Designing a minibinder against an Arenimonas 3-deoxy-D-manno-octulosonic acid kinase

The target is 3-deoxy-D-manno-octulosonic acid kinase from Arenimonas, possibly a single domain of it: MGIAAAALQTQPFRDERGAGAIVFDRARLPQASAAWLDSAHWNDAAEPVARGGRGAAWFVSGDFGQAVLRHYRRGGLAARFSADRYLWLGEARVRSLAEFHLMSELHAAGLRVPAPLLAGYWREGLGYRAAILVERIEGARPFSEWLAQPASPVWEAAGLSIAHLHHAGVEHADLNANNLLVDPLGRVWIIDFDRGVRRAPESGWREANLRRLARSLAKLSRGGSSEWERGFARLRTAYENAFLHAADHLARGKDRA

The starting binder is: MSKLEKMLDEYEKEFKKQAPEHMKKFFEDFGGDGTPSDIADMLVDFFQTMVFELLDLLKEFLK

Computed backbone of the complex, before any changes:
Amino acid sequence: MGIAAAALQTQPFRDERGAGAIVFDRARLPQASAAWLDSAHWNDAAEPVARGGRGAAWFVSGDFGQAVLRHYRRGGLAARFSADRYLWLGEARVRSLAEFHLMSELHAAGLRVPAPLLAGYWREGLGYRAAILVERIEGARPFSEWLAQPASPVWEAAGLSIAHLHHAGVEHADLNANNLLVDPLGRVWIIDFDRGVRRAPESGWREANLRRLARSLAKLSRGGSSEWERGFARLRTAYENAFLHAADHLARGKDRA
Amino acid sequence: MSKLEKMLDEYEKEFKKQAPEHMKKFFEDFGGDGTPSDIADMLVDFFQTMVFELLDLLKEFLK
Repeated sequence: MGIAAAALQTQPFRDERGAGAIVFDRARLPQASAAWLDSAHWNDAAEPVARGGRGAAWFVSGDFGQAVLRHYRRGGLAARFSADRYLWLGEARVRSLAEFHLMSELHAAGLRVPAPLLAGYWREGLGYRAAILVERIEGARPFSEWLAQPASPVWEAAGLSIAHLHHAGVEHADLNANNLLVDPLGRVWIIDFDRGVRRAPESGWREANLRRLARSLAKLSRGGSSEWERGFARLRTAYENAFLHAADHLARGKDRA
Repeated sequence: MSKLEKMLDEYEKEFKKQAPEHMKKFFEDFGGDGTPSDIADMLVDFFQTMVFELLDLLKEFLK
């Protein structure tokens, strides 16, 4: 069960960056401001995320606790190109709002997905810029730190988290090792649901997600190639077992008439 | 010859250089596992960059 409509609030605004709207979770943010989606608002309190790769994410803190602020940017382009403007195709197509709503549903369903706190956009000409503020998982570290530890139960925990995501019918748009975080209790969280979509849990896209993850792990490996492969085999086994168990439960529970 | 023509030549040259690198990165990340949706997203990302850079170029020319 997701957050009730009364807990989510959409609020139009206009500031020096333009006109736009924010959506936020009143259960976690009694009040919110579009200014919170600007890294300059936080000044010295905003700590850049070094492993973000695109240079557009910050750790921030406030009355809401610890969070990650992320500005939407396209990667892989020369630095002089502006990669943070997206064509306006209506509010329903805004990347940050879509990600907010998907993450809200997944978090409320109990999946290992950080809670989204606030998302928004600013209109500019034919396009918009966007940002999102999400719960920071305290003490979490990148999954890549376990590449040389194939016996760690973290591999099985990752398989479990991905199986639950896929059973919920969510295709991750770019499931790679940088989008998996390990908390101090050994639980694996899945992040970055930009362009994530709801789909029937068909084997084709589920396997594509897993192969994309494997390719990411192979790329991050530095000559110790066989170690991550053993860990990934454990991840796959846990994934298949957890996915089958969830599917079996659903089938047994439904057709009585 | 014209100032606009020179600006458009530089724009075209830069994007011709960037397009194969963008596709190379996609292939390295997805290999043969990219779905039609993944490919479309990559193309839309590149297209959006081209559009906004062209608009910026035209605004600069019209100053």

Nothing here is measured in the lab; all structures and binding effects are computational predictions.

Is changing the binder's Thr49 to Asp tolerated without loss of affinity? No, predicted affinity falls sharply. Thr49, in the second helix, hydrogen-bonds to the target's Arg74 and rests against its Leu77 and Phe81. The variant has no reliable modelled pose. Asp might seem a good partner for arginine, but it probably puts a charge against greasy side chains that suit threonine's methyl group.

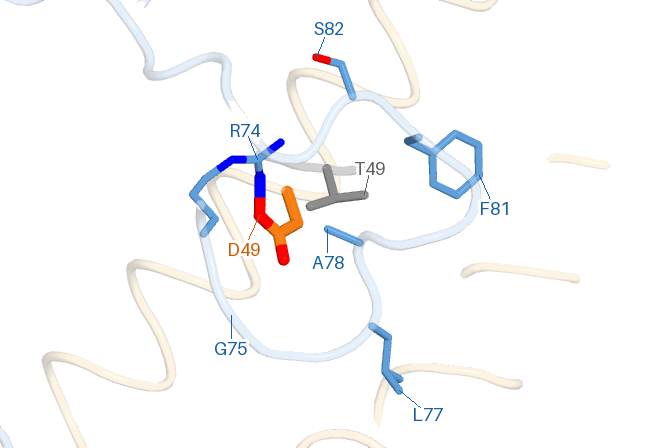
Thr49 to Asp near the target's Arg74, Leu77 and Phe81, with the old side chain gray, the new one orange and target residues blue. Dashes in these pictures mark polar contacts in a single prediction; the text follows the consensus of the predictions, so the two can differ.

Would Asp45 to Gly hurt how this binder sticks to the target? Yes, it's predicted to hurt badly. Asp45, a turn earlier on the same helix, lies against the target's Arg74 and forms a salt bridge with its Arg95. With Gly, the binder finds no convincing placement. Glycine removes the charge and tends to loosen helices, and either could be responsible.

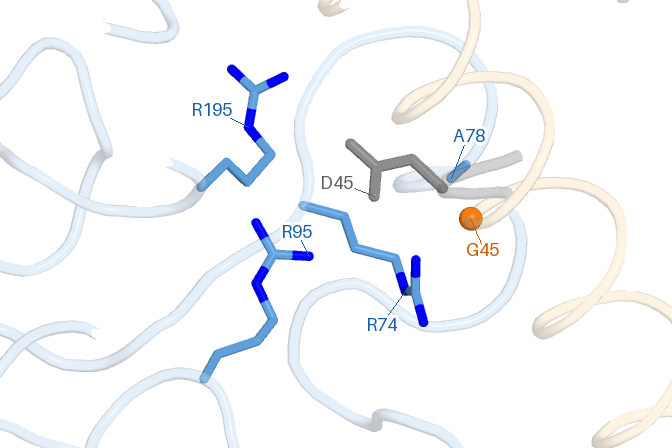
Asp45 to Gly, with the target's Arg74, Arg95 and Arg195.

In what direction, if any, would Lys25 to Tyr, Glu28 to Gln and Phe30 to Leu move binding? Downward, the prediction says. In the binder's first helix, Lys25 and Glu28 only graze the target, while Phe30 leans on the target's Arg212 and bonds through its backbone to Arg215. The new pose is uncertain. Losing an acid near basic residues may matter, but the edits can't be separated.

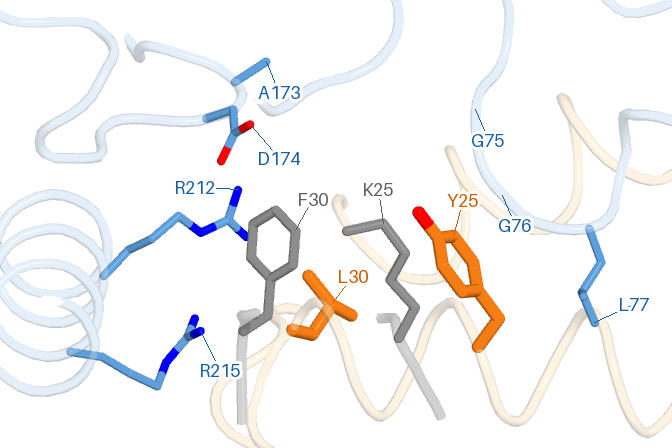
Phe30 to Leu and Lys25 to Tyr, with the target's Gly76, Arg212 and Arg215.

Is binding lower or higher after Asp33 to Gln, Gln48 to Leu, Val51 to Arg and Leu55 to Val? Predicted binding is much lower, with no dependable pose. The binder's Asp33, in the loop between its helices, pairs with the target's Arg211 and Arg215, and its Gln48 hydrogen-bonds to the backbone of target Leu87. The replacements give up that charge and that polar side chain. Binder positions 51 and 55 make little contact, though Arg51 adds positive charge near an already basic surface.

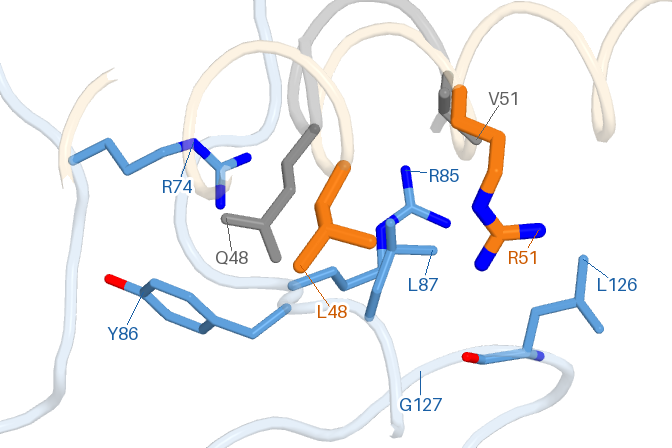
Gln48 to Leu and Val51 to Arg, laid onto the earlier pose beside the target's Tyr86, Leu87 and Leu126.

Is Glu53 to Thr likely to strengthen binding? Yes, the prediction favors it, and this variant becomes the running best. Like Glu, Thr at this second-helix position touches the target's Phe81 and hydrogen-bonds to the backbone of its Ser82. Elsewhere, binder Asp33 shifts its packing from target Arg211 to Ala208, and binder Phe46 leaves target Leu77. A smaller, neutral residue may sit better beside an aromatic ring, but the contacts don't explain the gain.

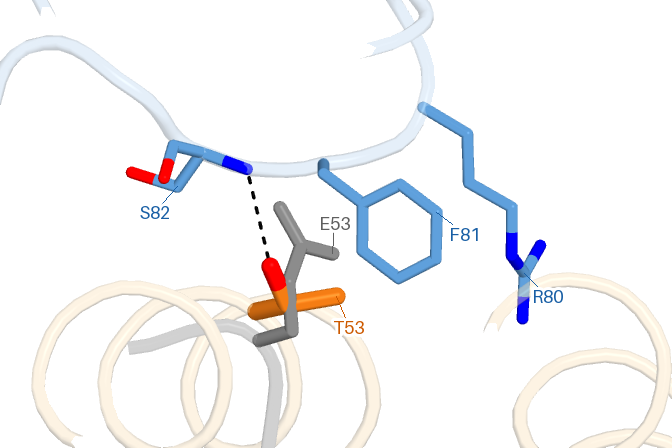
Glu53 to Thr, with the target's Arg80, Phe81 and Ser82.

Would the Gln48 to Glu variant bind weaker than the running best, or stronger? Weaker, by prediction. Glu keeps Gln's contacts with the target's Tyr86 and Leu87 and adds a salt bridge to its Arg74. However, binder Asp29 trades its bridge with target Arg212 for one with Lys219, and binder Glu14 no longer rests on target Arg80. The new ion pair apparently doesn't pay for the rearrangement.

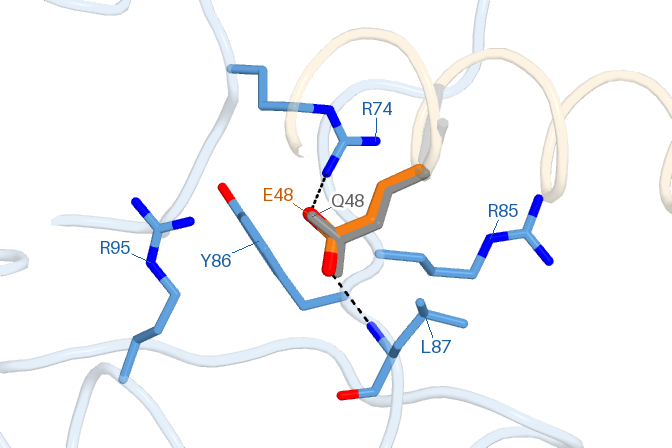
Gln48 to Glu, with the target's Arg74, Tyr86 and Leu87.

Can the binder take Glu14 to Gln, Asp41 to Asn, Asp45 to Glu and Leu55 to Met without losing affinity? No, the computed loss is large, and the pose becomes unreliable. These look like mild edits, but they neutralize Glu14, which lies on the target's Phe81 and Arg80, and Asp41, which pairs with its Arg195. They also lengthen the acid beside target Arg74. Reduced negative charge is a plausible cause, though no edit is isolated.

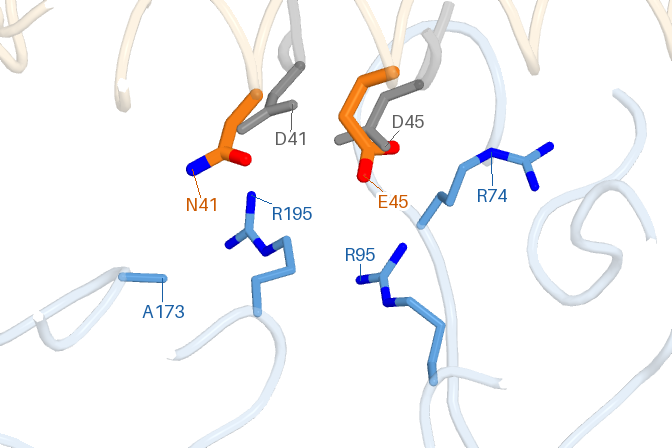
Asp45 to Glu and Asp41 to Asn, with the target's Arg74, Arg95 and Arg195.

Would Tyr11 to Thr, Phe30 to Gln, Phe52 to Asp and Thr53 to Asp hurt binding? Yes, they're predicted to hurt severely, leaving no settled pose. The binder's Phe52 nestles against the target's Arg85, Tyr86, Leu87, Leu126 and Gly127, while its Tyr11 and Thr53 meet target Phe81. Stripping out aromatic rings and adding acids probably spoils this largely nonpolar fit.

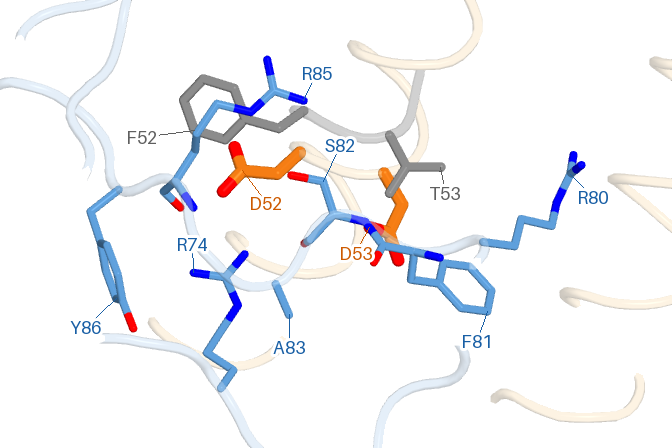
Phe52 to Asp and Thr53 to Asp, laid onto the earlier pose near the target's Phe81, Arg85 and Tyr86.

Which way, if any, would Phe30 to His, Ser37 to Arg and Asp41 to Leu move binding? Downward, in the model. Leu41 gives up the salt bridge with the target's Arg195, and Arg37 only brushes that target loop. The backbone bond from binder position 30 moves from target Arg215 to Arg212, and binder Asp29 loses its polar links to both. The lost ion pairs may account for the drop.

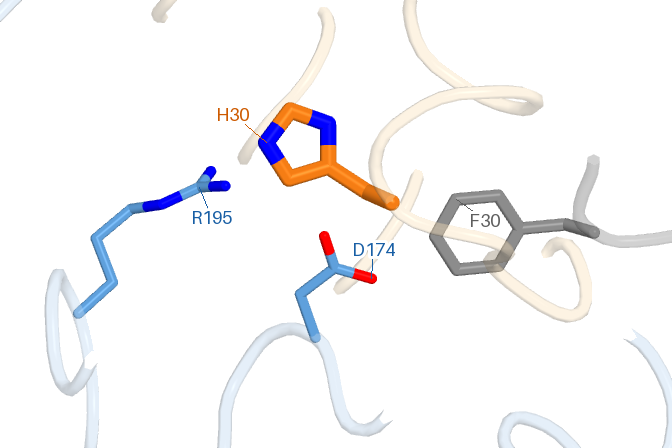
Phe30 to His, with the old binder laid onto the new pose and the target's Asp174 and Arg195 drawn.

Is binding lower or higher after Glu28 to Asp, Phe30 to His and Val44 to Asp? Predicted binding is higher, making this the running best. Val44 had no steady contact, whereas Asp44 forms a salt bridge with the target's Arg195. The pose shifts: Asp28 replaces a bridge to target Lys219 with hydrogen bonds from its backbone to Arg215 and Lys219, and the backbone of binder Phe27 also reaches Arg215. His30 makes only slight contact. The added acid is an appealing explanation, but the credit belongs to the set.

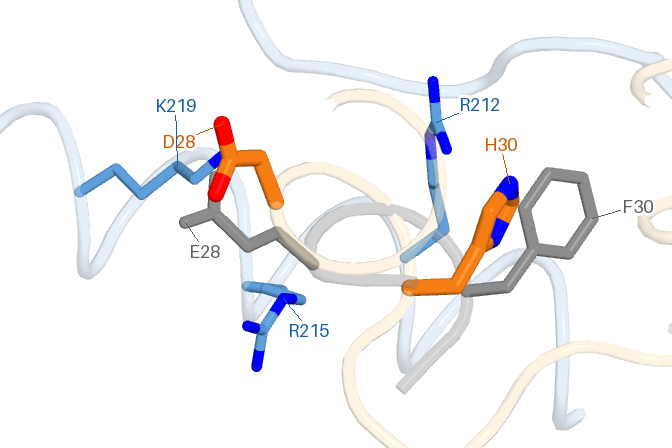
Glu28 to Asp and Phe30 to His, with the target's Arg212, Arg215 and Lys219.

Are Glu14 to Thr, Gln18 to Asn, Phe27 to Leu and Asp56 to Glu likely to strengthen binding? No, they're expected to weaken it greatly, and no clear pose emerges. The binder's Asp56 touches the target's Phe81, hydrogen-bonds to its Ser82 and pairs with its Arg85, an arrangement that a longer acid might overshoot. Binder Glu14's contact with Phe81 and Phe27's backbone bond to Arg215 are also at stake, so the cause stays open.

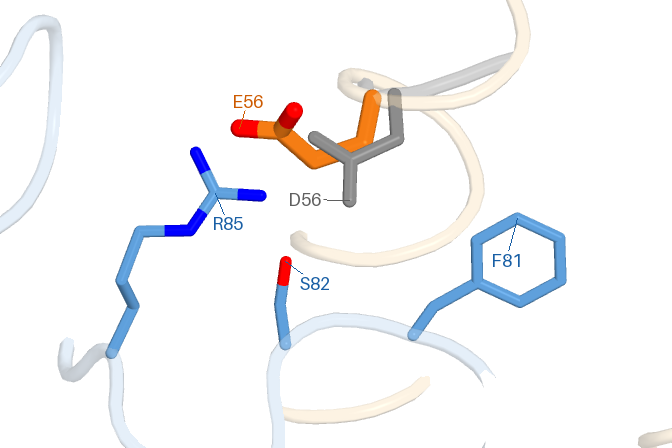
Asp56 to Glu, laid onto the earlier pose with the target's Phe81, Ser82 and Arg85.

Would a variant with Phe27 to Asp, Asp41 to Ser, Phe52 to Tyr and Leu55 to Asp bind weaker than the running best, or stronger? Far weaker, the model suggests, with no trustworthy placement. Ser41 cannot keep the salt bridge to the target's Arg195, and Tyr52 adds a hydroxyl to a ring that fits closely against target residues 85 to 87. Turning the binder's greasy Phe27 and Leu55 into acids may also unsettle its fold.

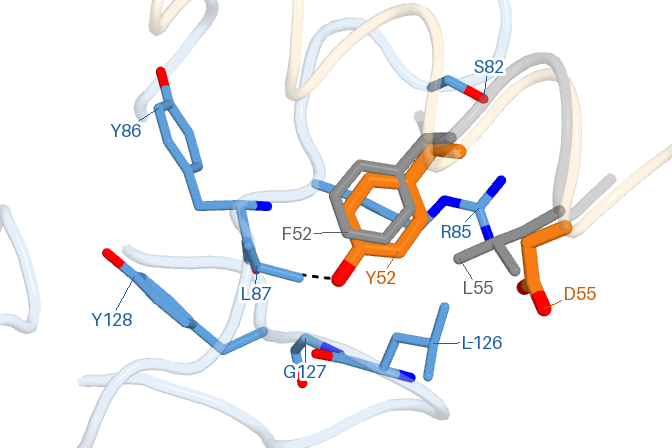
Phe52 to Tyr and Leu55 to Asp, with the target's Arg85, Tyr86, Leu87 and Leu126.

Is Asp28 to Ala tolerated? No, predicted affinity drops steeply. Ala loses the backbone hydrogen bonds to the target's Arg215 and Lys219. Its binder neighbors let go too, Phe27 from target Arg215 and Asp29 from Arg212, despite new contacts farther up the first helix. Since alanine has the same backbone, the acidic side chain presumably helps hold this helix end against the basic patch.

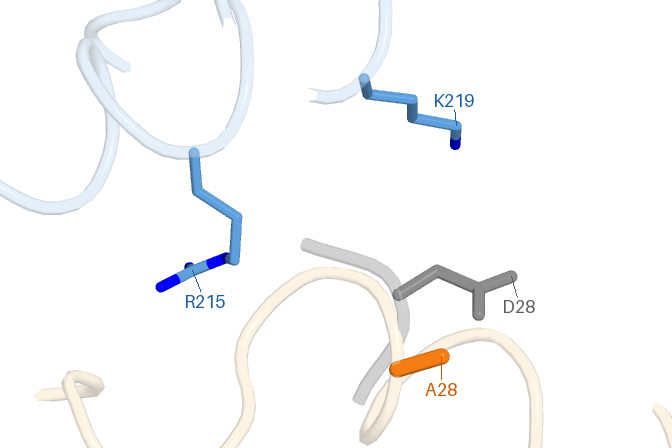
Asp28 to Ala, with the target's Arg215 and Lys219.

Would Phe27 to Met hurt binding? No, the prediction shows no real effect, and Phe stays. Met keeps the backbone bond to the target's Arg215, although binder Phe52 and Asp56 lose contacts with target Ser82. Position 27 reaches the target through its main chain, which may be why another large nonpolar residue serves.

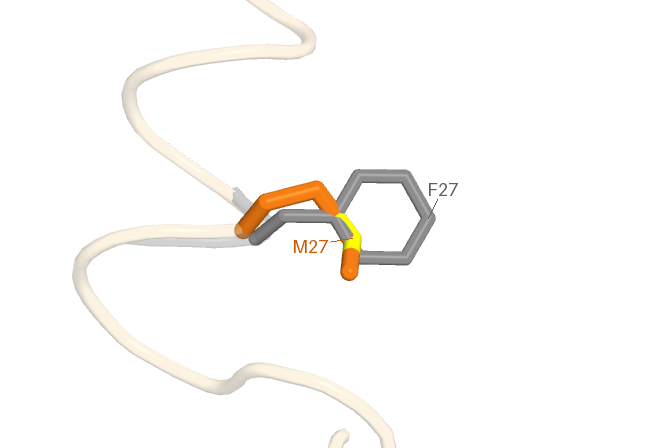
Phe27 to Met, with no target residue close enough to draw.

In what direction would Gly32 to Asp, Ser37 to Arg, Asp41 to Leu and Phe61 to Tyr move binding? Upward, by prediction, and this becomes the running best. Arg37 hydrogen-bonds to the backbone of the target's Arg195 and lies on its Val197. Leu41 loses a salt bridge but rests against Arg195 and bonds to it through its own backbone. Asp32 and Tyr61 make no steady target contact. Arg37 and Leu41 were part of a losing variant earlier; perhaps they fit now because binder Asp44 and Asp45 supply Arg195 with acidic partners.

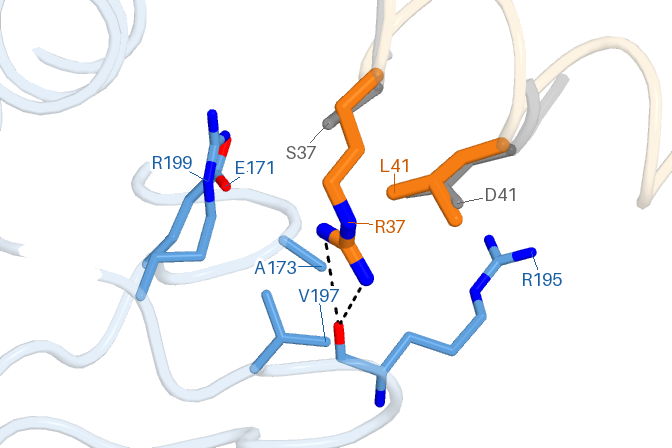
Ser37 to Arg and Asp41 to Leu, with the target's Glu171, Arg195 and Val197.

Is binding lower or higher after Glu14 to Ile, Asp45 to Leu, Phe52 to Lys and Lys59 to Arg? Computed binding is far lower, and the pose is unresolved. Leu45 removes a salt bridge to the target's Arg195, and Lys52 swaps a well-seated ring for a positive charge beside its Arg85. Arg59 keeps a like charge there too, while Ile14 removes another acid. Together they likely work against both packing and charge complementarity.

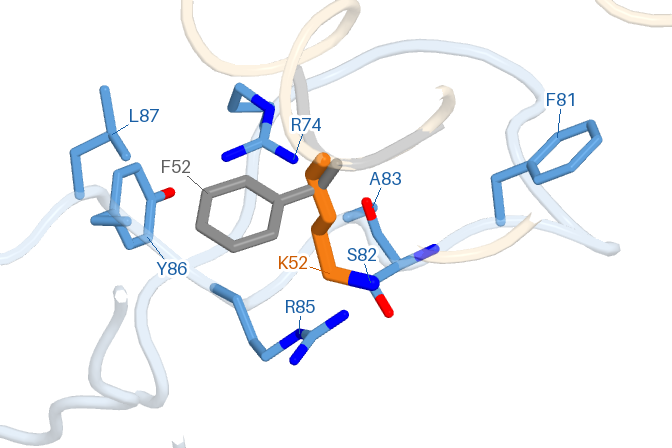
Phe52 to Lys, laid onto the earlier pose with the target's Arg85, Tyr86 and Leu87.

Is Glu21 to Lys likely to strengthen binding? No, it's predicted to be neutral, and it isn't kept. Glu21, in the first helix, has no steady contact. Lys hydrogen-bonds to the backbone of the target's Gly76, as binder Gln18 now does too. Such bonds at the rim of the interface may gain little over bonds to water.

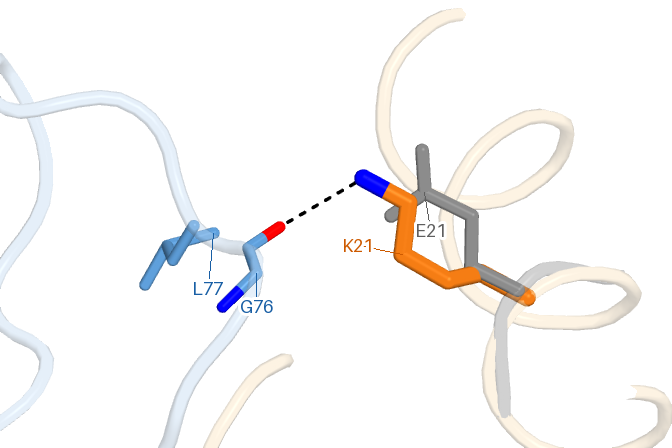
Glu21 to Lys, with the target's Gly76 and Leu77.

Would the Phe26 to Leu variant bind weaker than the running best, or stronger? Probably neither; the predictions are roughly equal, so Phe remains. Neither residue has a steady target contact, and the only addition is binder His30 touching target Arg212. This first-helix position seems to have little direct role at the interface.

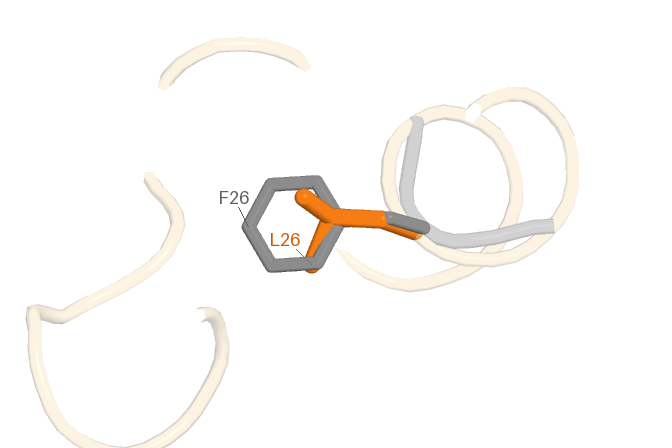
Phe26 to Leu, with no target residue near enough to show.

The best design overall carries Glu28 to Asp, Phe30 to His, Gly32 to Asp, Ser37 to Arg, Asp41 to Leu, Val44 to Asp, Glu53 to Thr and Phe61 to Tyr. It is predicted to bind far better than the start, with a confidently modelled interface: MSKLEKMLDEYEKEFKKQAPEHMKKFFDDHGDDGTPRDIALMLDDFFQTMVFTLLDLLKEYLK

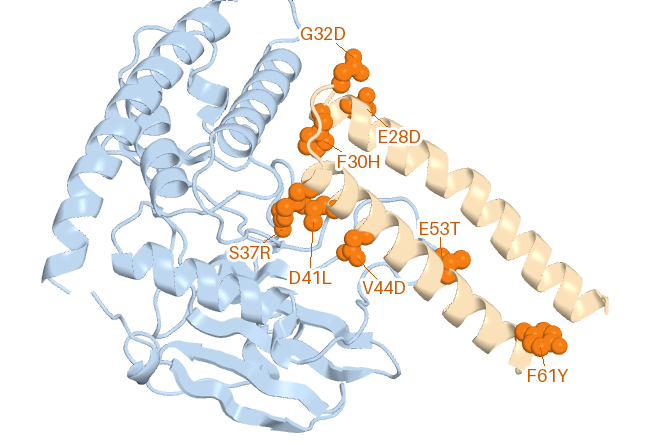
The final complex, with the target pale blue, the binder pale orange and side chains that differ from the start as orange spheres.

The predictions favor a binder that meets this target's arginines with well-placed acids. Binder Asp28, Asp29 and Asp33 face the target helix bearing Arg211, Arg212 and Arg215, while Asp44 and Asp45 pair with target Arg195, Asp56 with Arg85, and Glu10 and Glu60 with Arg80. Binder Arg37 and Leu41 suit the target's Arg195 loop in this setting, though neither is tested alone.

The target's loop from Arg74 to Leu87 also calls for nonpolar and neutral partners. The models favor binder Phe47 and Phe52 against target Leu87, Gln48 bonding to its backbone, Thr49 beside target Arg74, and Thr53 and Leu57 on target Phe81. They disfavor an acid at binder position 48 or 49, even with an arginine nearby, and the removal of Asp28 or Asp45. Every variant that replaces Phe52 also fares badly, although always alongside other edits.